# Edits to a minibinder against a glutaredoxin-like protein

The target was a glutaredoxin-like protein from Bilateria.

Target sequence: MLLSQKLFVAGSLIRQHCTRTQLPVLTLFTKDPCPLCDEAKAELEPYKHRFELQEVDITLPENRVWFDRYRFDIPVFHLNGQFLMMHRVNSTLLEKHLSKAIEQ

Starting minibinder: SSSEERVEAFKDMIKDLKSMIEEIKKDKSKSTGSVMNMLMELKDEVNKAGLSEKKDEELHREIRKLMFELQELMAQ

The predicted pose of the binder on its target:
């Protein structure tokens, strides 16, 4: 009884761990042209297997809130919808938060 | 002018946020997230103020410097 209950709980935790969602979404706020954004994407290359990249063109009409907020700061990155870093890739912040997001 | 008074008020707020960042340097347990939110709210207020393009750009440049400093602290 007790041993089989412990094994059942352990099995449930293992299945929950194995069913974690897909890769975190890294959102890049950008425009065309944006040389700094191009440089930032190149710096992301070693990490590209650890996230899904979503690019948001802040100049599009539907993105006006992001244009107003970030027009002087691009490239700006959010991870799973939360601000992560701006201006350039910060590898320490990226590694720190990618490790956390994968564990969820 | 009214515009100049608004710019000076925003510069005072920038000074206050700079002081909060300096406090974080001294005590790393203080919230970086709350200060980052305040900087983003300040950007929204500057956008609403109807300032000349030159003054708007100057203030956003100052705010960006603080956001960059704060980002460096968050990475430590």
């Amino acid at each position: 009884m007790l041993l089989s209950q412990k094994l059942f709980v352990a099995g449930s935790l293992i299945r929950q761990h194995c069913t974690r969602t897909q890769l975190p979404v890294l959102t890049l706020f950008t425009k065309d042209p944006c040389p700094l954004c191009d440089e930032a994407k190149a710096e992301l290359e070693p990490y590209k297997h650890r996230f899904e990249l979503q690019e948001v063109d802040i100049t599009l009409p539907e993105n006006r809130v992001w244009f107003d907020r970030y027009r002087f700061d691009i490239p700006v990155f959010h991870l799973n919808g939360q601000f992560l870093m701006m201006h350039r890739v910060n590898s320490t912040l990226l590694e720190k938060h990618l490790s956390k997001a994968i564990e969820q | 002018s009214s515009s100049e008074e608004r710019v000076e008020a925003f510069k005072d707020m920038i000074k206050d946020l700079k002081s909060m960042i300096e406090e974080i340097k001294k005590d790393k347990s203080k919230s970086t997230g709350s200060v980052m939110n305040m900087l983003m709210e300040l950007k929204d207020e500057v956008n609403k103020a109807g300032l000349s393009e030159k003054k708007d750009e100057e203030l956003h440049r100052e705010i960006r410097k603080l956001m960059f400093e704060l980002q460096e602290l968050m990475a430590q």

Every structure and binding outcome described here was predicted by computation, and none was measured.

## D44G

The D44G mutant scored below the starting design and was set aside. In the binder's second helix, D44 had formed a salt bridge with target R69, and with glycine there the binder could not be placed reliably. Glycine removes the charge and tends to loosen a helix, so either effect may have contributed.

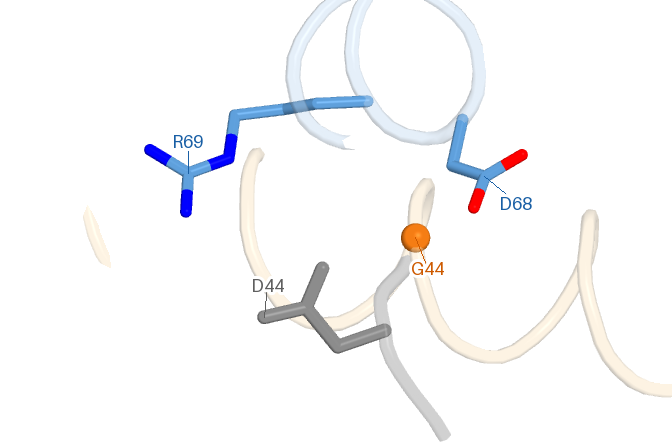
D44G beside target D68 and R69, with the old side chain in gray, the new residue in orange and the target's residues in blue. Each close-up shows one of several predicted models, with close polar atoms joined by dashes; the text follows the consensus of the predictions, so the two can differ.

## M36E

M36E was predicted to improve binding over the starting design. Like the methionine before it, this helix 2 glutamate lay against target F83. Elsewhere, binder M40, D56 and R64 gained contacts with target M86, F72 and H87, respectively. The D44 salt bridge disappeared, as did the packing of binder K43 and R64 against target R69 and D73. The benefit may therefore have come from a resettling of the interface. This mutant became the best design so far.

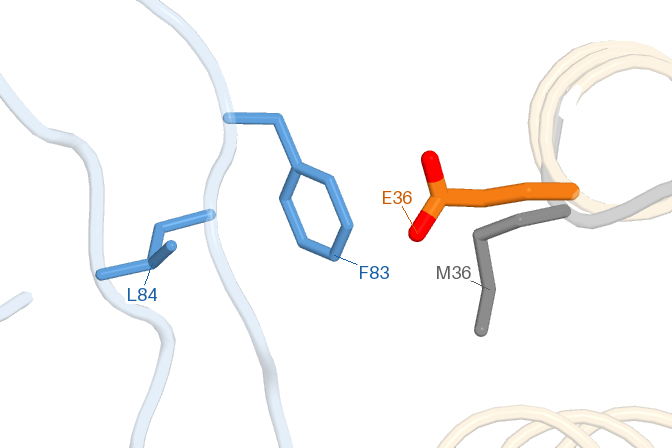
M36E near target F83 and L84, with the old binder laid onto the new pose.

## Q71F

With Q71F, the binder came out far behind the best design so far. In helix 3, Q71 had rested against target M85 and L93, hydrogen-bonded to the backbone of M86 and used its own backbone to bond with N90. The mutant had no dependable binding mode, possibly because a rigid ring was too bulky for this site.

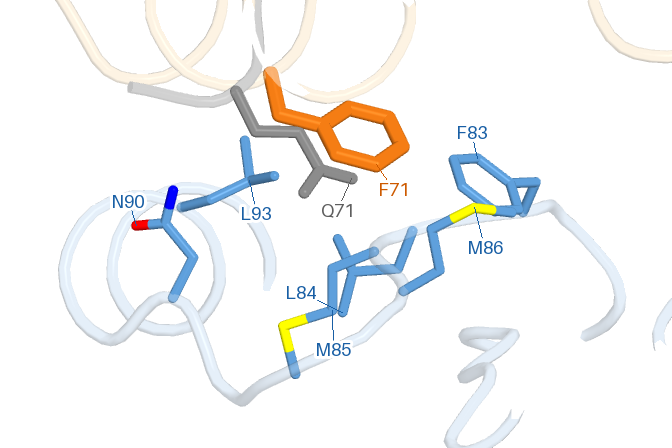
Q71F among target M85, M86, N90 and L93.

## A75L

The A75L mutant was far less likely to bind, by the model. Near the end of helix 3, alanine had touched target T92, whereas leucine left the binder's position uncertain. The helix probably approached the target too closely here to admit a larger side chain.

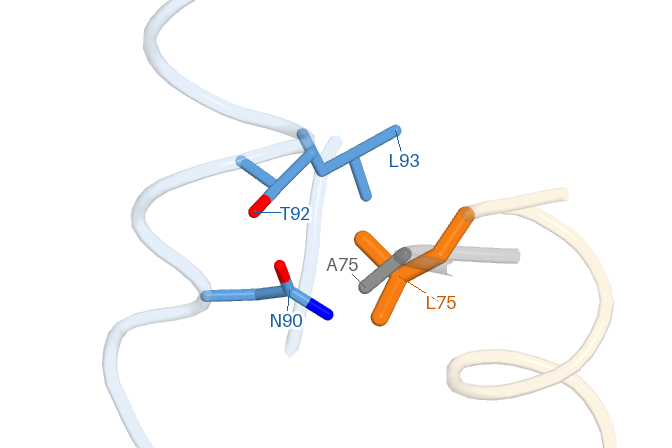
A75L beside target N90, T92 and L93.

## M38A and E41D

Together, M38A and E41D scored about level with the best design so far and were not kept. Neither helix 2 position made a lasting target contact before or after, which plausibly explained the tolerance. A new backbone hydrogen bond from binder Q76 to target K96 brought no evident advantage.

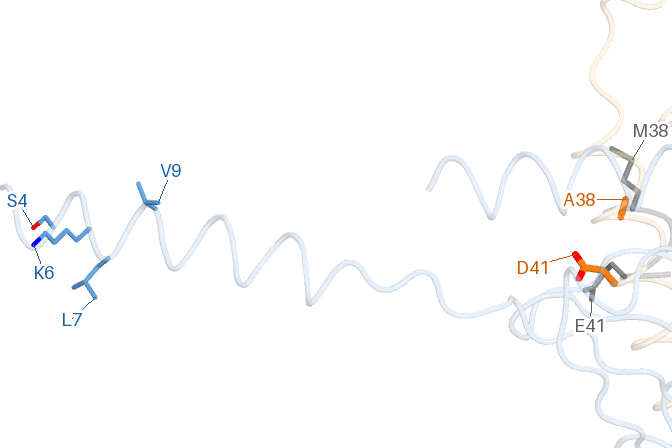
M38A and E41D, shown with target S4, K6, L7 and V9.

## A75H

A75H underperformed badly in silico. The alanine's contact with target T92 gave way to a complex that could not be modelled with confidence. Histidine and leucine differ in polarity but are both much larger than alanine, which again suggested a lack of room.

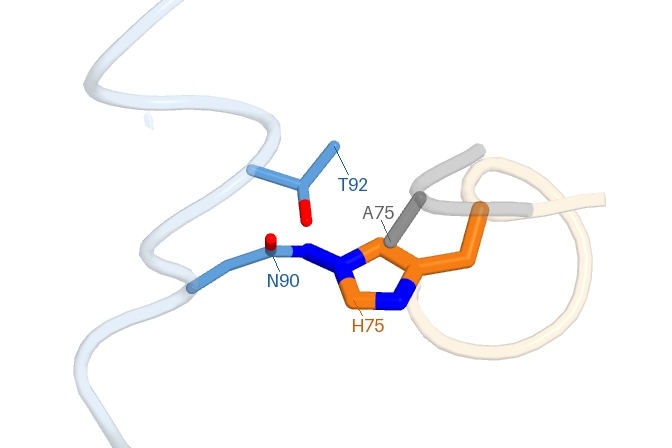
A75H next to target N90 and T92.

## E41Y and R64N

The mutant carrying E41Y and R64N scored far below the best design so far. Binder E41 had no stable partner on the target, while R64, in helix 3, had hydrogen-bonded to the backbone of target F72 and leaned on H87. No convincing complex emerged afterward. Losing arginine's reach seemed the likelier cause, although the paired edits could not establish that.

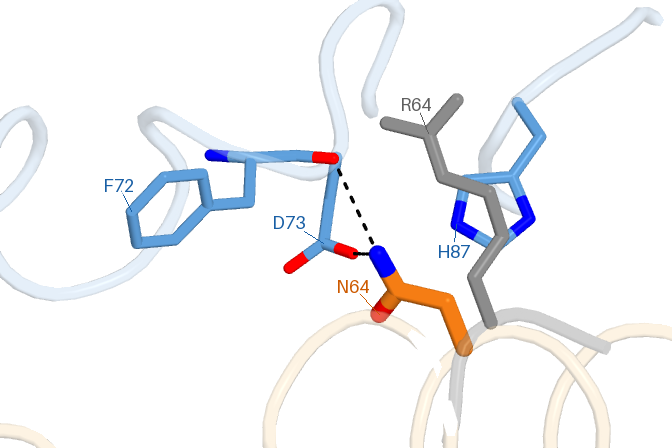
R64N near target F72, D73 and H87.

## M40Y

M40Y was predicted to impair binding severely. From helix 2, methionine had nestled against target F83 and M86, and with tyrosine the model found no trustworthy arrangement. A flexible, nonpolar chain may have fitted this hydrophobic patch in a way that a stiff ring with a hydroxyl could not.

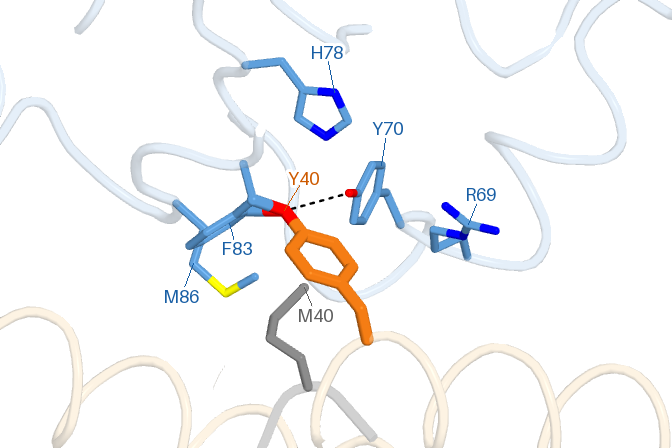
M40Y among target Y70, H78, F83 and M86.

## D56E and M74E

Combining D56E and M74E gave a mutant that outperformed the best design so far in silico. Both edits lay in helix 3. E56 preserved the salt bridge to target R71 and the contact with F72. E74 retained methionine's packing against target L93 and its backbone hydrogen bond to K96, and added a hydrogen bond to H97. Glutamate's carbon stem and polar tip appeared to suit that mixed surface, but neither edit could be credited alone.

Binder E72 also gained a hydrogen bond to target N90, and binder A75 reached target L93, while binder K43 and R64 lost their bonds to the target backbone. Both edits were carried forward with M36E.

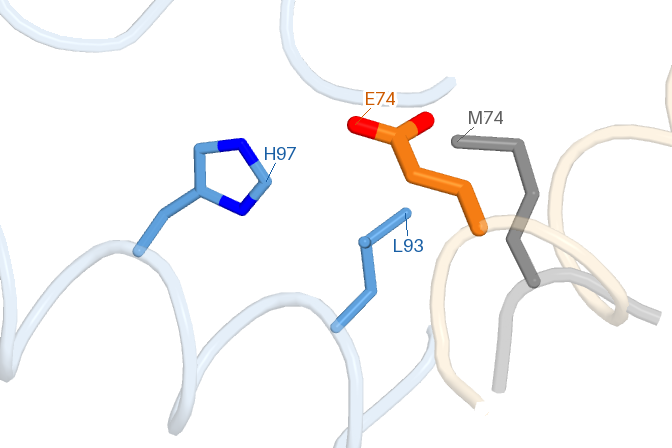
M74E beside target L93 and H97.

## Q71N

The Q71N mutant fell far behind the updated design in the prediction. Glutamine had contacted target M85, L93 and the backbone of M86, but asparagine yielded no reliable placement. An amide alone was evidently insufficient, perhaps because the shorter chain brought its polar group against nonpolar neighbours.

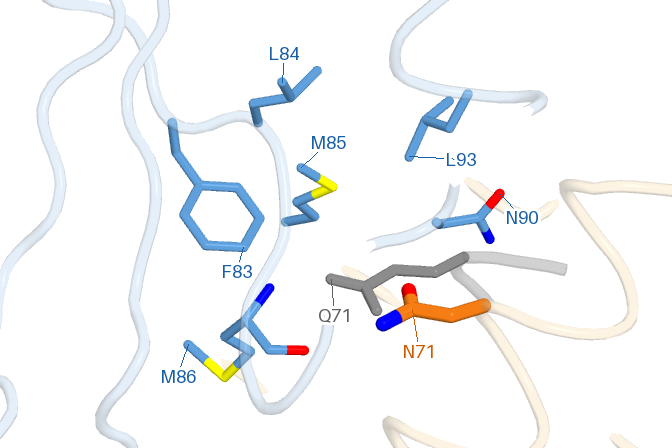
Q71N among target M85, M86, N90 and L93.

## R64A

R64A made the binder much less likely to bind, by the model. Arginine had lain against target H87, whereas alanine only grazed H87 and D73. Binder M40 and K43 lost contact with target M86, and binder M67 exchanged target H87 for F83. The return of the D44 salt bridge did not compensate, suggesting that the long arginine helped seat the surrounding interface.

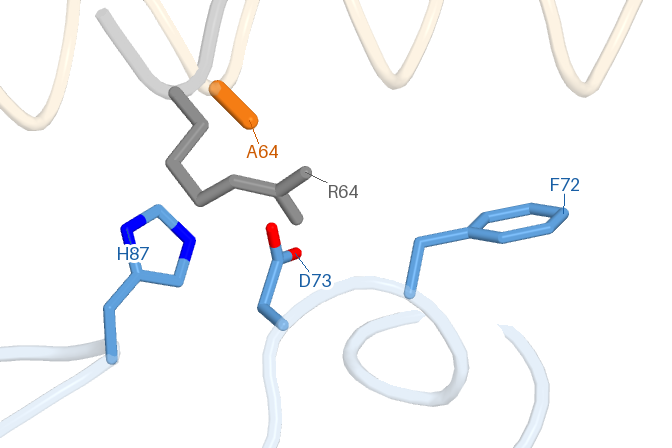
R64A near target F72, D73 and H87.

## F68N

The F68N mutant scored below the best design so far. The helix 3 phenylalanine had covered target H87 and R88, while asparagine offered only a hydrogen bond to H87. Binder R64 regained its bond to the target F72 backbone, but binder K43 parted from target M86. A small polar group seemed a poor substitute for the ring's broad face.

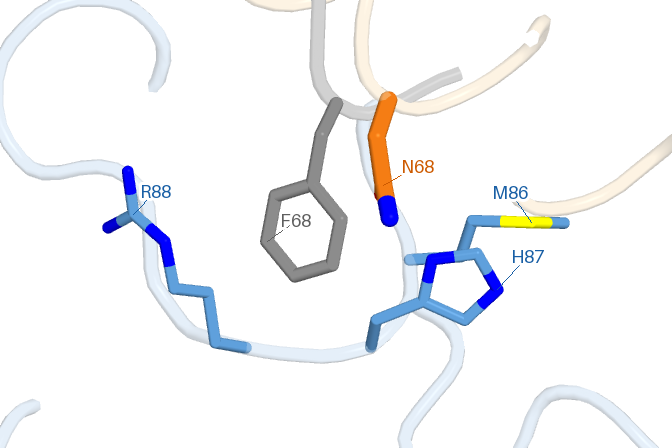
F68N beside target M86, H87 and R88.

## E36Y and E74L

Introducing E36Y with E74L was predicted to impair binding greatly. Y36 still touched target F83. L74 kept the backbone bond to target K96 but lost both L93 and H97, while binder Q76 gained a backbone bond to K96. The visible losses centred on position 74, although removing either negative charge could have mattered.

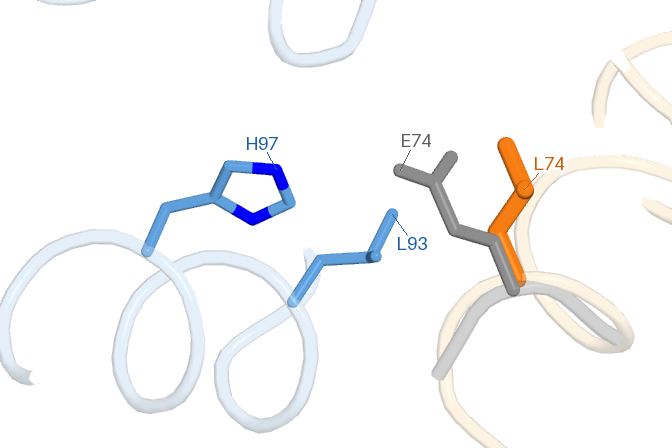
E74L beside target L93 and H97.

## F68P

In silico, F68P underperformed the best design so far. Proline made only glancing contact with target H87 and none with R88, although binder R64 recovered its bond to the target F72 backbone. As with asparagine, loss of the ring was a likely cause, and proline may also have strained the helix.

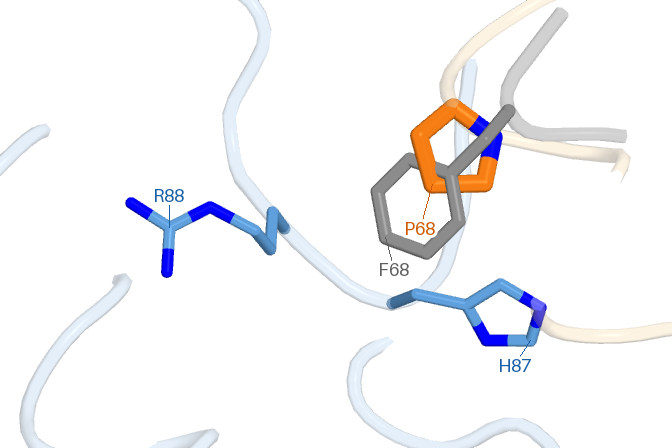
F68P next to target H87 and R88.

## Q71V and E74N

The pairing of Q71V and E74N left predicted binding essentially unchanged and was not adopted. V71 lay against target F83, M85 and N90, without glutamine's contacts to L93 and the M86 backbone. N74 retained only the backbone bond to target K96. Binder K43 and R64 regained hydrogen bonds to the target backbone, while some packing around target M86 and H87 was lost.

Glutamine was thus replaceable in this setting, perhaps because compact, nonpolar valine avoided both phenylalanine's bulk and asparagine's polarity. The bond to target H97 was likewise dispensable here.

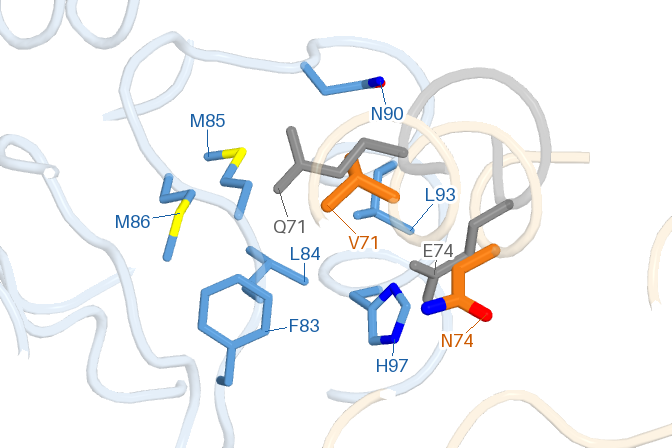
Q71V and E74N with target F83, M85, N90, L93 and H97.

## F68Y and E74K

The mutant with F68Y and E74K came out far behind in the prediction. Y68 kept target R88 but lost H87, and K74 kept target L93 and K96 but lost H97. Binder M40 and M67 also lost packing, despite gains by binder E53 and R64 around target F72 and D73. Lysine may have been repelled by target K96, or the added hydroxyl may have shifted the ring, and these effects could not be separated.

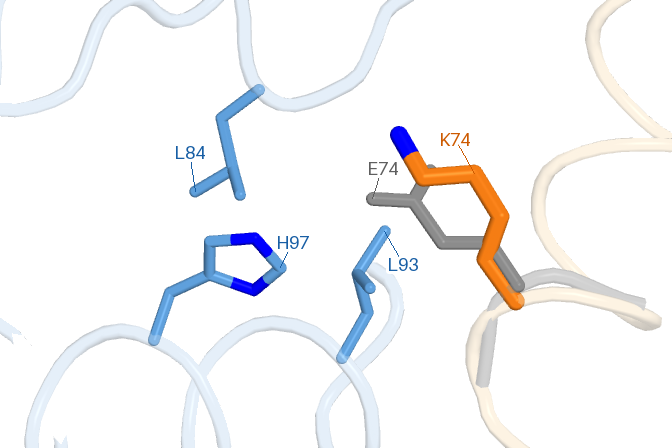
E74K near target L84, L93 and H97.

## K43T

By the model, the K43T mutant was far less likely to bind. From helix 2, lysine had formed a salt bridge with target D73 and lain along M86. With threonine, the binder found no well-defined position, presumably because this short, neutral residue could serve neither role.

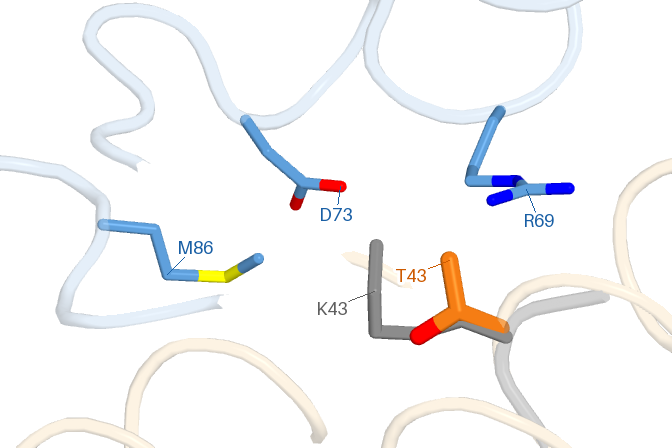
K43T near target R69, D73 and M86, with the mutant laid onto the earlier design's pose.

## N47V

N47V scored far above the best design so far and was kept. In helix 2, asparagine had hydrogen-bonded to the backbone of target D68, whereas valine rested against that residue. Binder K43 regained its bond to the target R69 backbone, binder D44 recovered its salt bridge to R69, and binder E53 met target F72. Meanwhile, binder M40 and Q71 lost their contacts with target M86, and binder M67 lost target H87. A compact nonpolar group may have let helix 2 settle more favorably, though the contacts did not fully explain so large a gain.

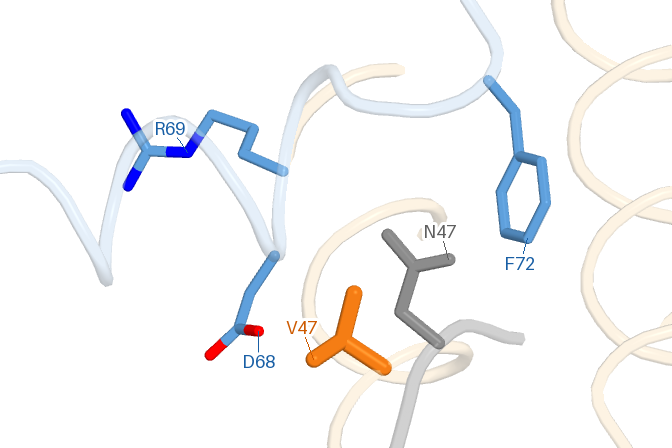
N47V beside target D68, R69 and F72.

## The design with M36E, N47V, D56E and M74E

The best design overall carried these four edits and came out far ahead of the start in the prediction, with a confidently modelled interface.

Final sequence: SSSEERVEAFKDMIKDLKSMIEEIKKDKSKSTGSVENMLMELKDEVVKAGLSEKKEEELHREIRKLMFELQELEAQ

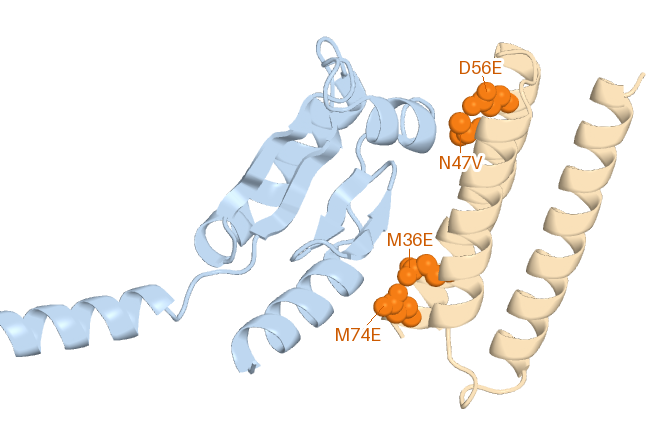
The whole final complex, with the target in pale blue, the binder in pale orange and the side chains from M36E, N47V, D56E and M74E as orange spheres.

## What this target wanted from a binder

The predictions favored an interface built from binder helices 2 and 3. On helix 2, they favored flexible M40 against target Y70 and F83, long, positive K43 opposite target D73, and compact, nonpolar V47 against target D68. Glutamate was preferred to methionine at binder position 36, beside target F83, and aspartate to glycine at position 44, facing target R69.

On helix 3, binder E53, E56, E57 and H60 surrounded target F72, and binder M67 met target F83 and M86, though none of these was varied alone. The model favored a long arginine at 64 to reach target F72, D73 and H87, a phenylalanine at 68 across target H87 and R88, and a small alanine at 75 against target T92 and L93. Glutamine suited position 71 near target M85, and glutamate suited 74 near target L93 and H97, although valine and asparagine were tolerated there as a pair.

The predictions argued against shortening binder K43 or R64, removing the ring at 68, enlarging A75, or placing tyrosine at 40 and phenylalanine or asparagine at 71. Leucine and lysine at 74 were also disfavored, but each was seen only alongside another edit.